# Designing a nanobody against an Armatimonadota STAS domain

The target was a STAS domain-containing protein from unclassified Armatimonadota.

Target sequence: MSRQGDSCFEIRLRNAEGIPIVQVVGNMTRAALKTVRLILERLASAGHYHVVLNIERVHNINWKLLTGLAGAVRSIRQHYGVVDLVPSRENVQELLQADRIGRLFRISLSERHAISRIKKLPRPPDKVSDTSARLK

Starting nanobody, numbered sequentially along the chain: QVQLVESGGGLVQAGGSLRLSCAASGSTFSDYLMGWYRQAPGKQRDFLAVISSEGGIYYADSVKGRFTISRDNAKNTAYLQMNSLKVEDTAVYYCAALADGSVSRNYWGQGTQVTVSS

Predicted structure:
Amino acid sequence: MSRQGDSCFEIRLRNAEGIPIVQVVGNMTRAALKTVRLILERLASAGHYHVVLNIERVHNINWKLLTGLAGAVRSIRQHYGVVDLVPSRENVQELLQADRIGRLFRISLSERHAISRIKKLPRPPDKVSDTSARLK
Amino acid sequence: QVQLVESGGGLVQAGGSLRLSCAASGSTFSDYLMGWYRQAPGKQRDFLAVISSEGGIYYADSVKGRFTISRDNAKNTAYLQMNSLKVEDTAVYYCAALADGSVSRNYWGQGTQVTVSS
Repeated sequence: MSRQGDSCFEIRLRNAEGIPIVQVVGNMTRAALKTVRLILERLASAGHYHVVLNIERVHNINWKLLTGLAGAVRSIRQHYGVVDLVPSRENVQELLQADRIGRLFRISLSERHAISRIKKLPRPPDKVSDTSARLK
Repeated sequence: QVQLVESGGGLVQAGGSLRLSCAASGSTFSDYLMGWYRQAPGKQRDFLAVISSEGGIYYADSVKGRFTISRDNAKNTAYLQMNSLKVEDTAVYYCAALADGSVSRNYWGQGTQVTVSS
């Protein structure tokens, strides 16, 4: 259950104004990435296609590991959704120079900005996929 | 889609100031993060600053406190005020409109030369 504390992470799933927020705190390890991937997949399966991935409290991120989310992010984008990435201040410069990250995620400079931008998008369809896909 | 035109570059003495402008035309300016980058000969492009449509700002450590980014959404223009310029700031400066996270959908200006003499 509890682990020895050399590479710890915490995943917090929150809701802000109807928008799912997946927050990672600590280190973005391969285990953390796998957990985020599974959460994104479950959110997509439940019809949540506008999601904030908040990594503001992640230290020294390996941006190459974030490409491991490509499948889950692509699934969301196929439903005309977005995963809006909110980087830590320590990592913003590296992520803004890492073109692969810009291909996967929309990037917002704060969680508040991410929420504001999502609220301006067309409301995602409920789980009526065939009909809803045409409405977009 | 979006076209970007930088202006305001030139030759300036060390310790001096310049203000760069980036005028955007085409698509809706307010949809983009606006960024400034620079590239010196033989070096990789360096990130300098970015500003969101809602005013969130981030600076690279190398220019924090000396450079100020701003935008005027009504005029479709972004600015970079550069103070206390140093010889190492000599580079071609690029404006970028950074859309929905796709590099292929990011737009770049042609660049404007800034030369800082000692």

All structures and changes in binding described here were computed by a structure prediction model, and none was measured.

## The CDR3 loop

The first design carried Gly101Ala in the binder's CDR3 and gave a predicted loss against the starting nanobody. Neither version could be placed reliably on the target, so no contacts explained the result. Alanine adds a methyl group and narrows the backbone shapes available to glycine, and either effect may have hindered the loop. The starting sequence remained the best design so far.

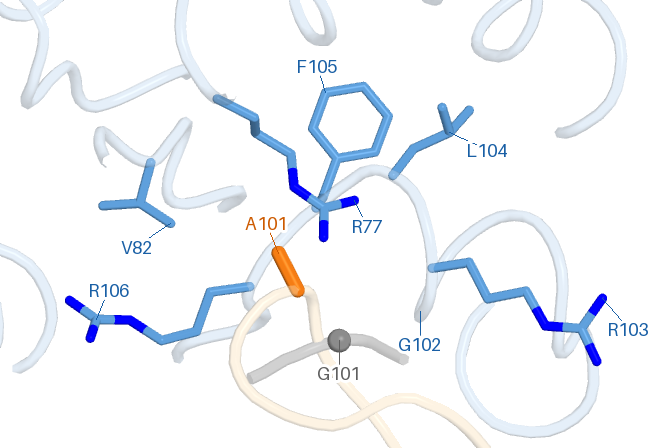
Gly101Ala near target Arg77, Gly102 and Phe105, with the old side chain in gray, the new one in orange and target residues in blue. These views use one predicted model apiece and draw its polar contacts as dashes; a bond that most other predictions lack is treated as absent in the text.

Leu98Phe/Ser104Thr, also in CDR3, brought a predicted gain. The nanobody now settled into a defined position, with its Phe98 against target Leu96 and its Thr104 against target Arg103. A phenyl ring offers a broad nonpolar face to a leucine, while threonine's extra methyl can rest on the carbon stem of an arginine. Either mutation could have been responsible, and both were carried forward.

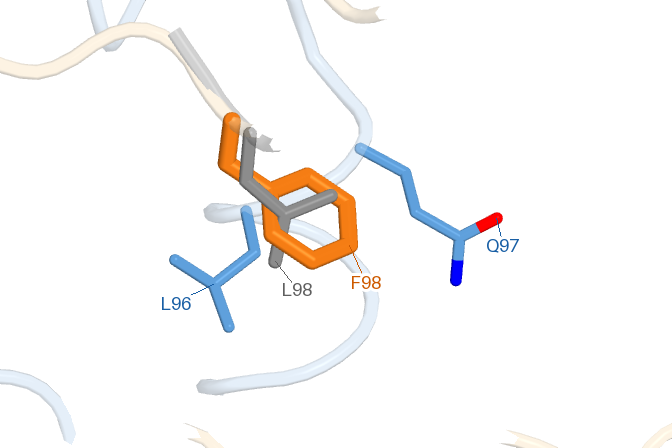
Leu98Phe beside target Leu96 and Gln97, with the old binder laid onto the new pose.

With Phe98Tyr/Arg105Lys came a large predicted loss against the best design so far. Binder Phe98 had rested on target Leu96, and binder Arg105 had grazed target Asp99, but the mutant had no dependable placement. Tyrosine may have pushed a polar hydroxyl into a nonpolar contact, while lysine kept the charge but gave up arginine's flat hydrogen-bonding tip. Their effects could not be separated, and neither was kept.

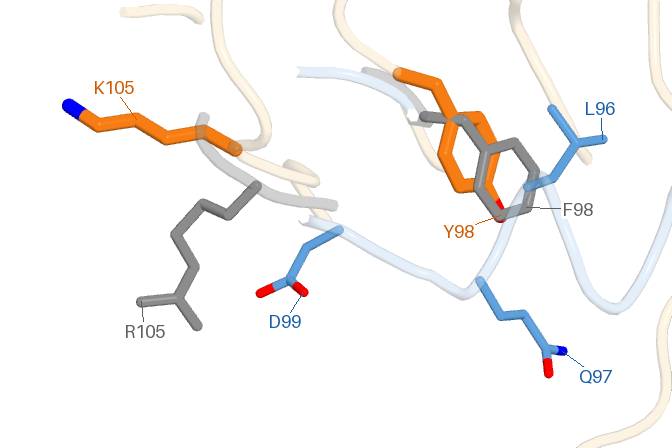
Phe98Tyr/Arg105Lys with target Leu96, Gln97 and Asp99.

## CDR2 and CDR3 around target Val92, Leu96 and Leu109

In CDR2, Ile57Thr/Tyr58Leu produced a predicted gain. Binder position 57 only brushed target Leu109, before and after. At position 58, tyrosine had lain against target Val92 and Leu109, whereas leucine lay against target Arg89 and Val92. The smaller nonpolar side chain may have fitted this helical surface better, although it was not tested alone. This became the best design so far.

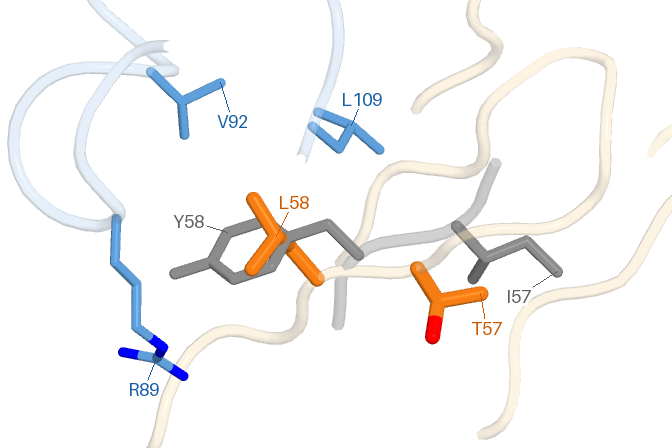
Ile57Thr/Tyr58Leu with target Arg89, Val92 and Leu109.

Back in CDR3, Phe98Pro/Ala99Met led to a large predicted loss. Binder Phe98 had covered target Leu96 and Gln97, and binder Ala99 had sat against target Gly102; after the mutations, no clear binding mode emerged. Proline removes the aromatic face and restricts the backbone, and methionine may have been too long for a spot so near the target's main chain. Both were discarded.

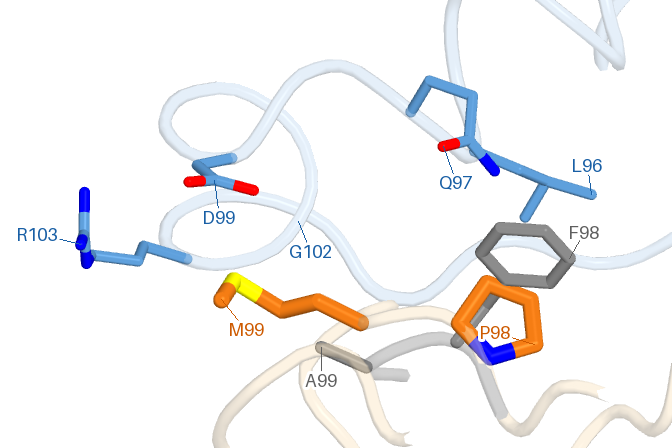
Phe98Pro/Ala99Met near target Leu96, Gln97 and Gly102.

The CDR2 pair Ser52Leu/Gly56Asn gave a large predicted loss as well. Both original residues had lightly touched target Leu109, and the mutant's position on the target was uncertain. Such faint contacts explained little, but small residues can matter by leaving room or allowing a turn, and enlarging them may have distorted the loop. The binder kept Ser52 and Gly56.

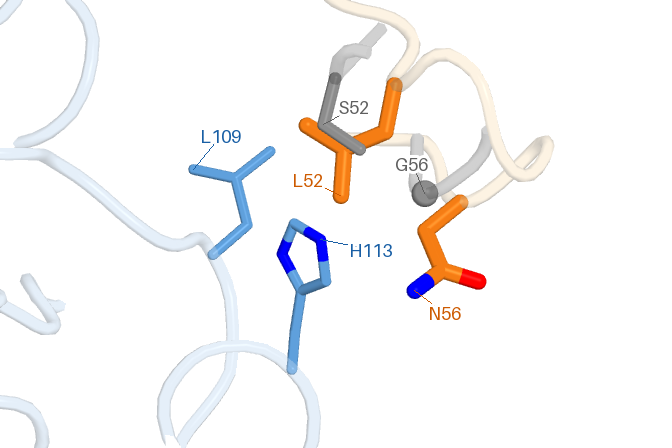
Ser52Leu/Gly56Asn with target Leu109 and His113.

## The CDR1 edge

Asp31Asn, a single mutation in CDR1, yielded a predicted gain and was carried forward. It removed a negative charge while keeping nearly the same shape, but neither residue made a consistent contact with the target. Elsewhere, a hydrogen bond appeared between the backbones of binder Ser102 and target Gly102. The benefit was presumably indirect, and the contacts did not show how it arose.

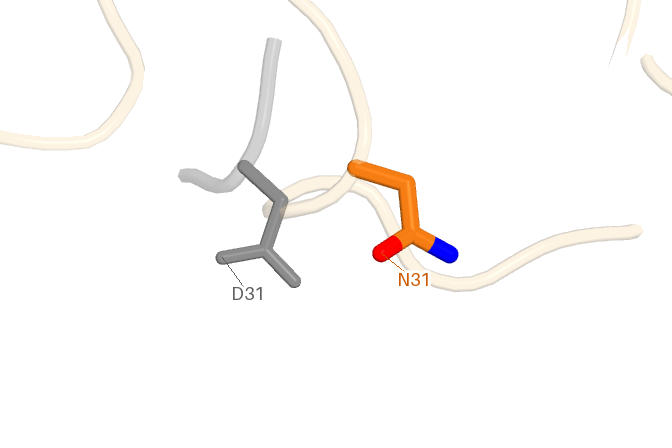
Asp31Asn, with no target residue close enough to be drawn.

## CDR3 and CDR2 among the target's arginines

For Asp100Gln/Thr104Asn in CDR3, the result was a predicted loss. Binder Asp100 had hydrogen-bonded to the backbone of target Ile107 and formed a salt bridge with target Arg117. Glutamine kept the hydrogen bond and leaned on that isoleucine, but being neutral it could not keep the bridge. Binder position 104 skimmed target Arg103 in both versions.

The effects spread: binder Glu54 moved its salt bridge from target Arg117 to Arg106, and binder Ala99 left target Gly102. New contacts, from binder Leu33 to target Ile107 and binder Ser53 to target Arg106, did not compensate. Losing the charge pairing at target Arg117 was a plausible cause, and both mutations were dropped.

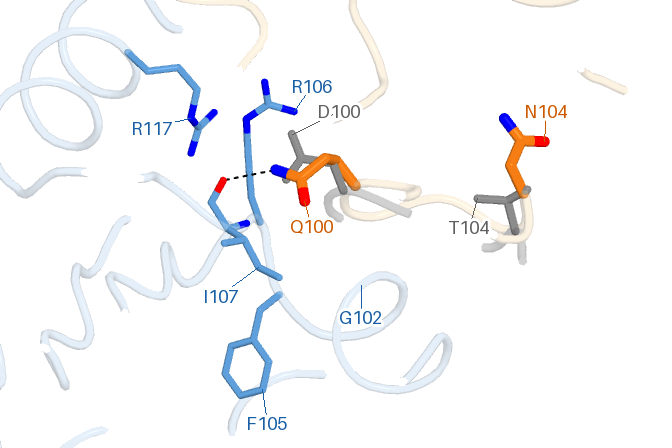
Asp100Gln/Thr104Asn with target Arg106, Ile107 and Arg117.

Leu58Ile/Arg105Leu, spanning CDR2 and CDR3, caused a large predicted loss. Binder Ile58 still met target Arg89 and Val92 and also reached Leu109, while binder Leu105 gave up arginine's faint contact with target Asp99. Packing increased elsewhere, but hydrogen bonds vanished between binder Tyr37 and target Gln93, the backbone of binder Tyr59 and target Arg89, and the backbones of binder Ser102 and target Gly102. Isoleucine's branch near the backbone, or the missing charge, may have shifted the binder out of alignment. The pair was not retained.

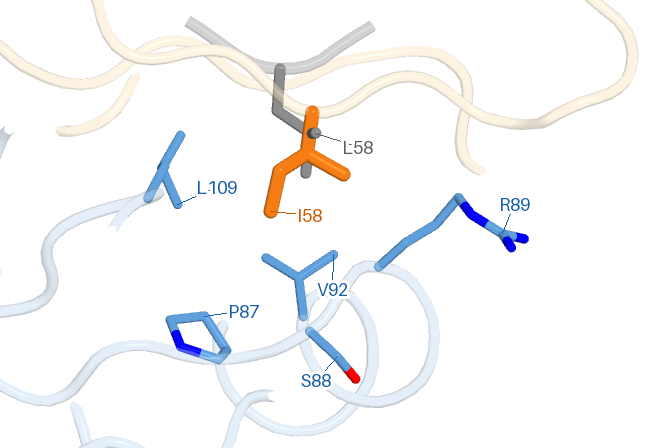
Leu58Ile with target Arg89, Val92 and Leu109.

Thr57Leu in CDR2 left predicted binding essentially unchanged. Leucine, like threonine and isoleucine before it, only brushed target Leu109, suggesting that this position lay too far toward the rim for added nonpolar surface to help. Thr57 stayed in the best design so far.

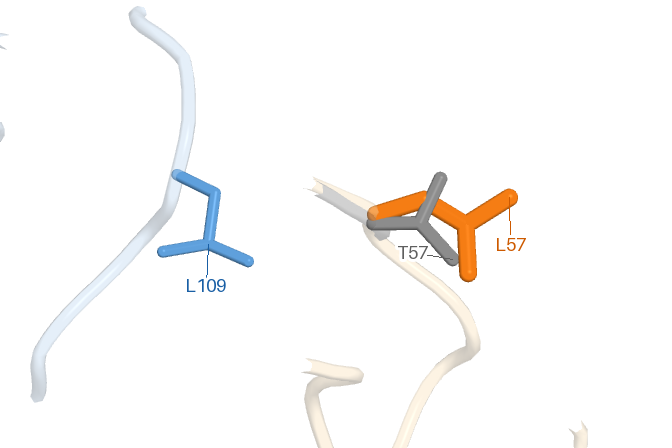
Thr57Leu beside target Leu109.

## The surface around target Gly102 and Arg103

The CDR3 mutations Ser102Asp/Thr104Ser resulted in a large predicted loss. Binder Asp102 lay against target Arg103 but lost serine's backbone hydrogen bond to target Gly102, and binder position 104 moved from target Arg103 to Asp99. Farther away, binder Tyr37 separated from target Gln93, and binder Leu33 from target Leu96. Like charges also drew together, with binder Asp61 near target Glu90 and binder Lys64 near target Arg89. The whole nanobody seemed to have shifted into a poorer fit, and the design was set aside.

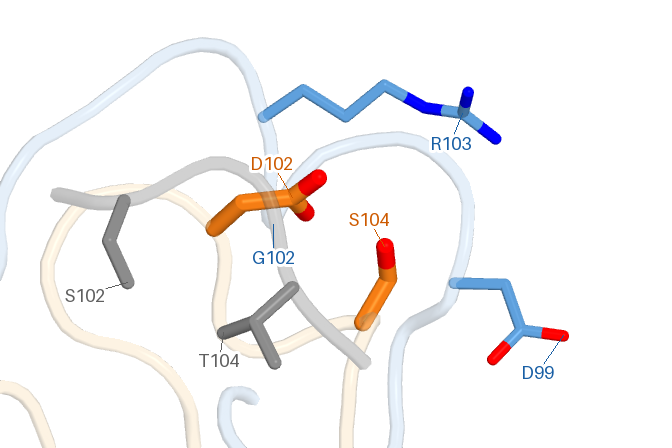
Ser102Asp/Thr104Ser with target Asp99, Gly102 and Arg103, the old binder laid onto the new pose.

Phe98Trp/Gly101Leu also gave a large predicted loss. In the best design so far, binder Phe98 lay on target Leu96 and Gln97, while the backbone of binder Gly101 hydrogen-bonded to target Arg77 and to the backbones of target Gly102 and Phe105. The mutant could not be placed with confidence and was dropped. Having no side chain probably let glycine approach so closely, although the larger tryptophan ring could also have caused crowding.

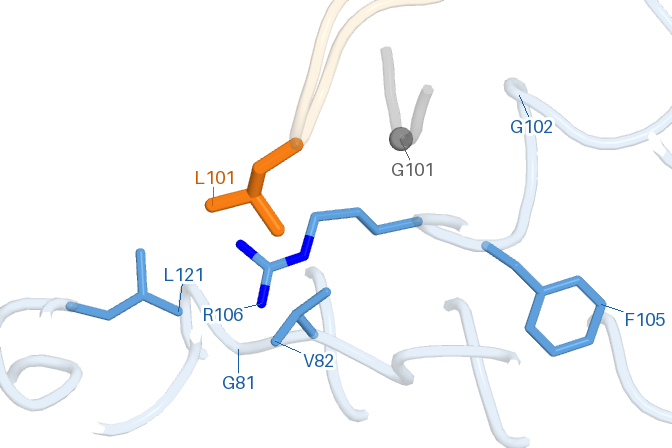
Gly101Leu among target Val82, Gly102, Phe105 and Arg106.

At the same positions, Phe98Pro/Gly101Glu brought another large predicted loss. No reliable arrangement replaced the ring contact and backbone bonds just described. Proline stripped away the aromatic surface, and glutamate put bulk and charge where there had been no side chain. Either might have sufficed, and the binder kept Phe98 and Gly101.

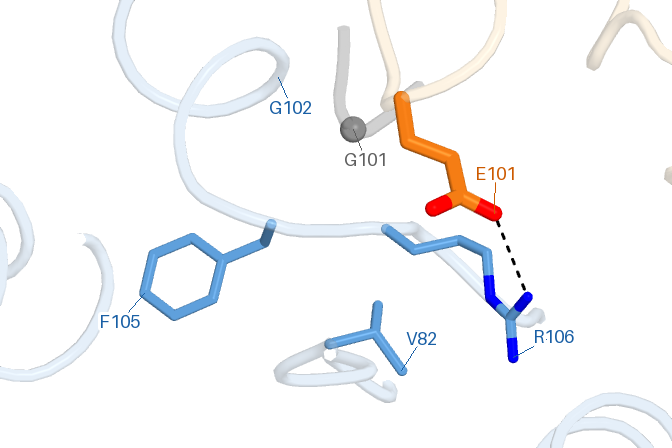
Gly101Glu among target Val82, Gly102, Phe105 and Arg106.

Val103Trp, alone in CDR3, delivered a predicted gain. Valine had scarcely reached target Arg103, whereas tryptophan rested against it. A broad indole ring suits arginine because it can cover the carbon stem and attract the positive tip, which may explain the benefit. This became the best design so far.

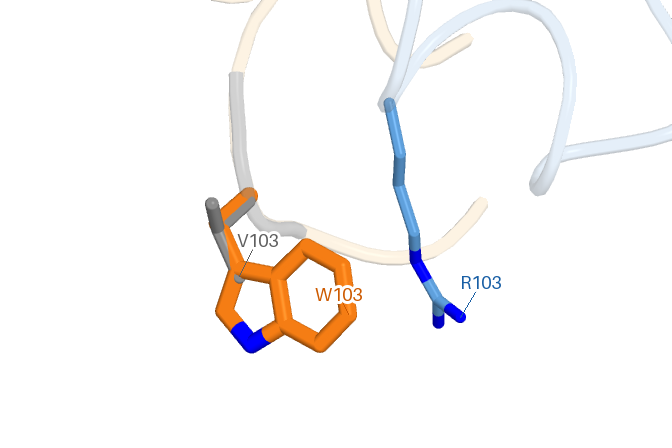
Val103Trp beside target Arg103.

## Loop contacts with target Arg117 and Arg77

Asp100Val in CDR3 produced a large predicted loss. Aspartate had bonded to the backbone of target Ile107 and paired with target Arg117, and with valine the binder had no well-defined placement. Valine's side chain offers neither charge nor hydrogen bonding. Together with the milder loss in the earlier glutamine design, which kept the hydrogen bond, this suggested that both roles mattered. Asp100 was retained.

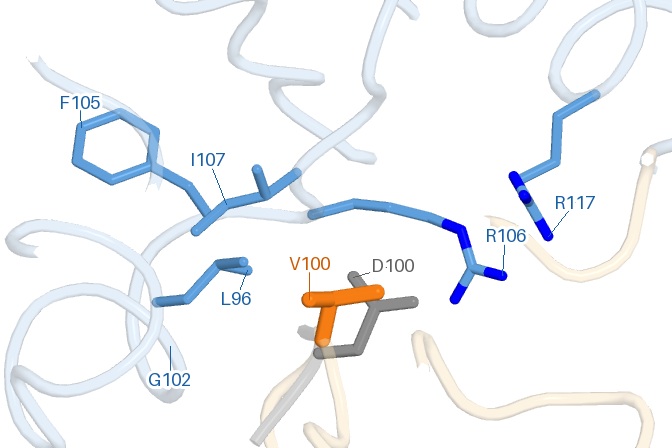
Asp100Val near target Phe105, Ile107 and Arg117.

Gly56Leu/Ser102Glu, in CDR2 and CDR3, came out as a large predicted loss. Binder Leu56 pressed on target Leu109 and His113, which glycine had only grazed, and binder Glu102 traded the backbone bond with target Gly102 for a salt bridge with target Arg77. Despite added packing elsewhere, hydrogen bonds were lost from binder Gly101 to target Arg77 and from binder Tyr37 to target Gln93, and binder Trp103 left target Arg103. The new contacts apparently displaced more valuable ones, and neither mutation was kept.

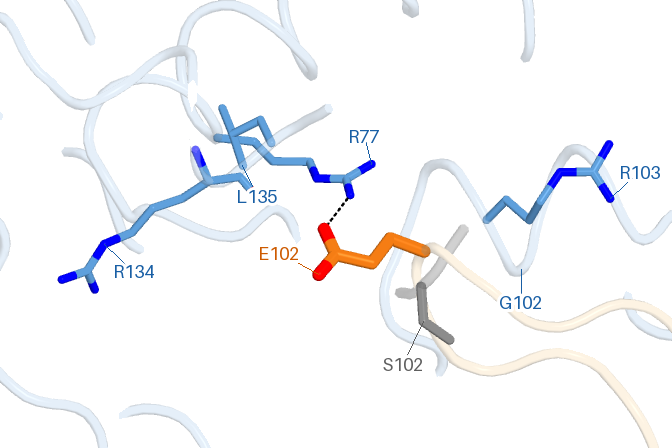
Ser102Glu with target Arg77, Gly102 and Arg103.

## The whole interface

The best design overall carried Asp31Asn/Ile57Thr/Tyr58Leu/Leu98Phe/Val103Trp/Ser104Thr. It showed a large predicted gain over the start and had a confidently modelled interface.

Final sequence: QVQLVESGGGLVQAGGSLRLSCAASGSTFSNYLMGWYRQAPGKQRDFLAVISSEGGTLYADSVKGRFTISRDNAKNTAYLQMNSLKVEDTAVYYCAAFADGSWTRNYWGQGTQVTVSS

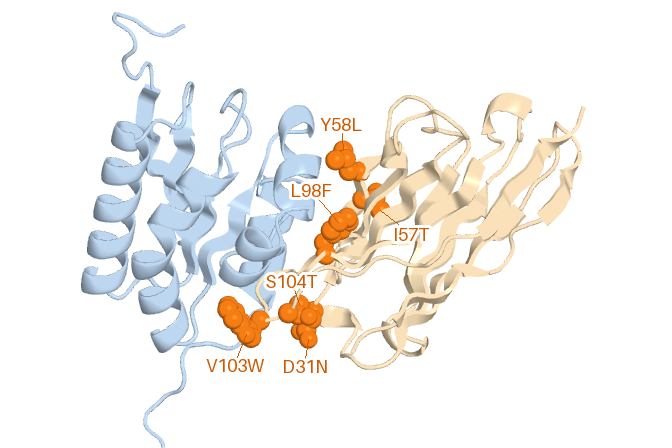
The final complex, with the target in pale blue, the binder in pale orange and the side chains that differ from the start as orange spheres.

The predictions favored a CDR3 that followed the target's backbone closely and had aromatic residues on either side. On the binder, that meant phenylalanine at 98 against target Leu96 and Gln97, aspartate at 100 for target Ile107 and Arg117, and tryptophan at 103 against target Arg103. Small residues, binder Ala99, Gly101 and Ser102, lay against or bonded to target Gly102. Binder Thr104 and Asn106 added hydrogen bonds, the former to target Arg103 and the latter to target Leu96, Gln97 and Asp99.

Outside CDR3, the favored design placed nonpolar binder Leu33 and Val50 on target Leu96 and Leu109, and binder Leu58 on target Arg89 and Val92. Acidic binder Glu54 and Asp61 paired with target Arg117 and Arg89, respectively, while framework Tyr37 and Phe47 met target Gln93. Binder position 57 was tolerant, and asparagine was preferred to aspartate at 31.

The predictions argued against valine at binder position 100 and against adding a side chain at 101. With less certainty, because the mutations came in pairs, they also disfavored replacing Phe98 or Arg105, enlarging 52, 56 or 99, and placing an acid at 102. Extra packing or a new salt bridge never gave a predicted gain when the hydrogen bond between binder Tyr37 and target Gln93 was lost along the way.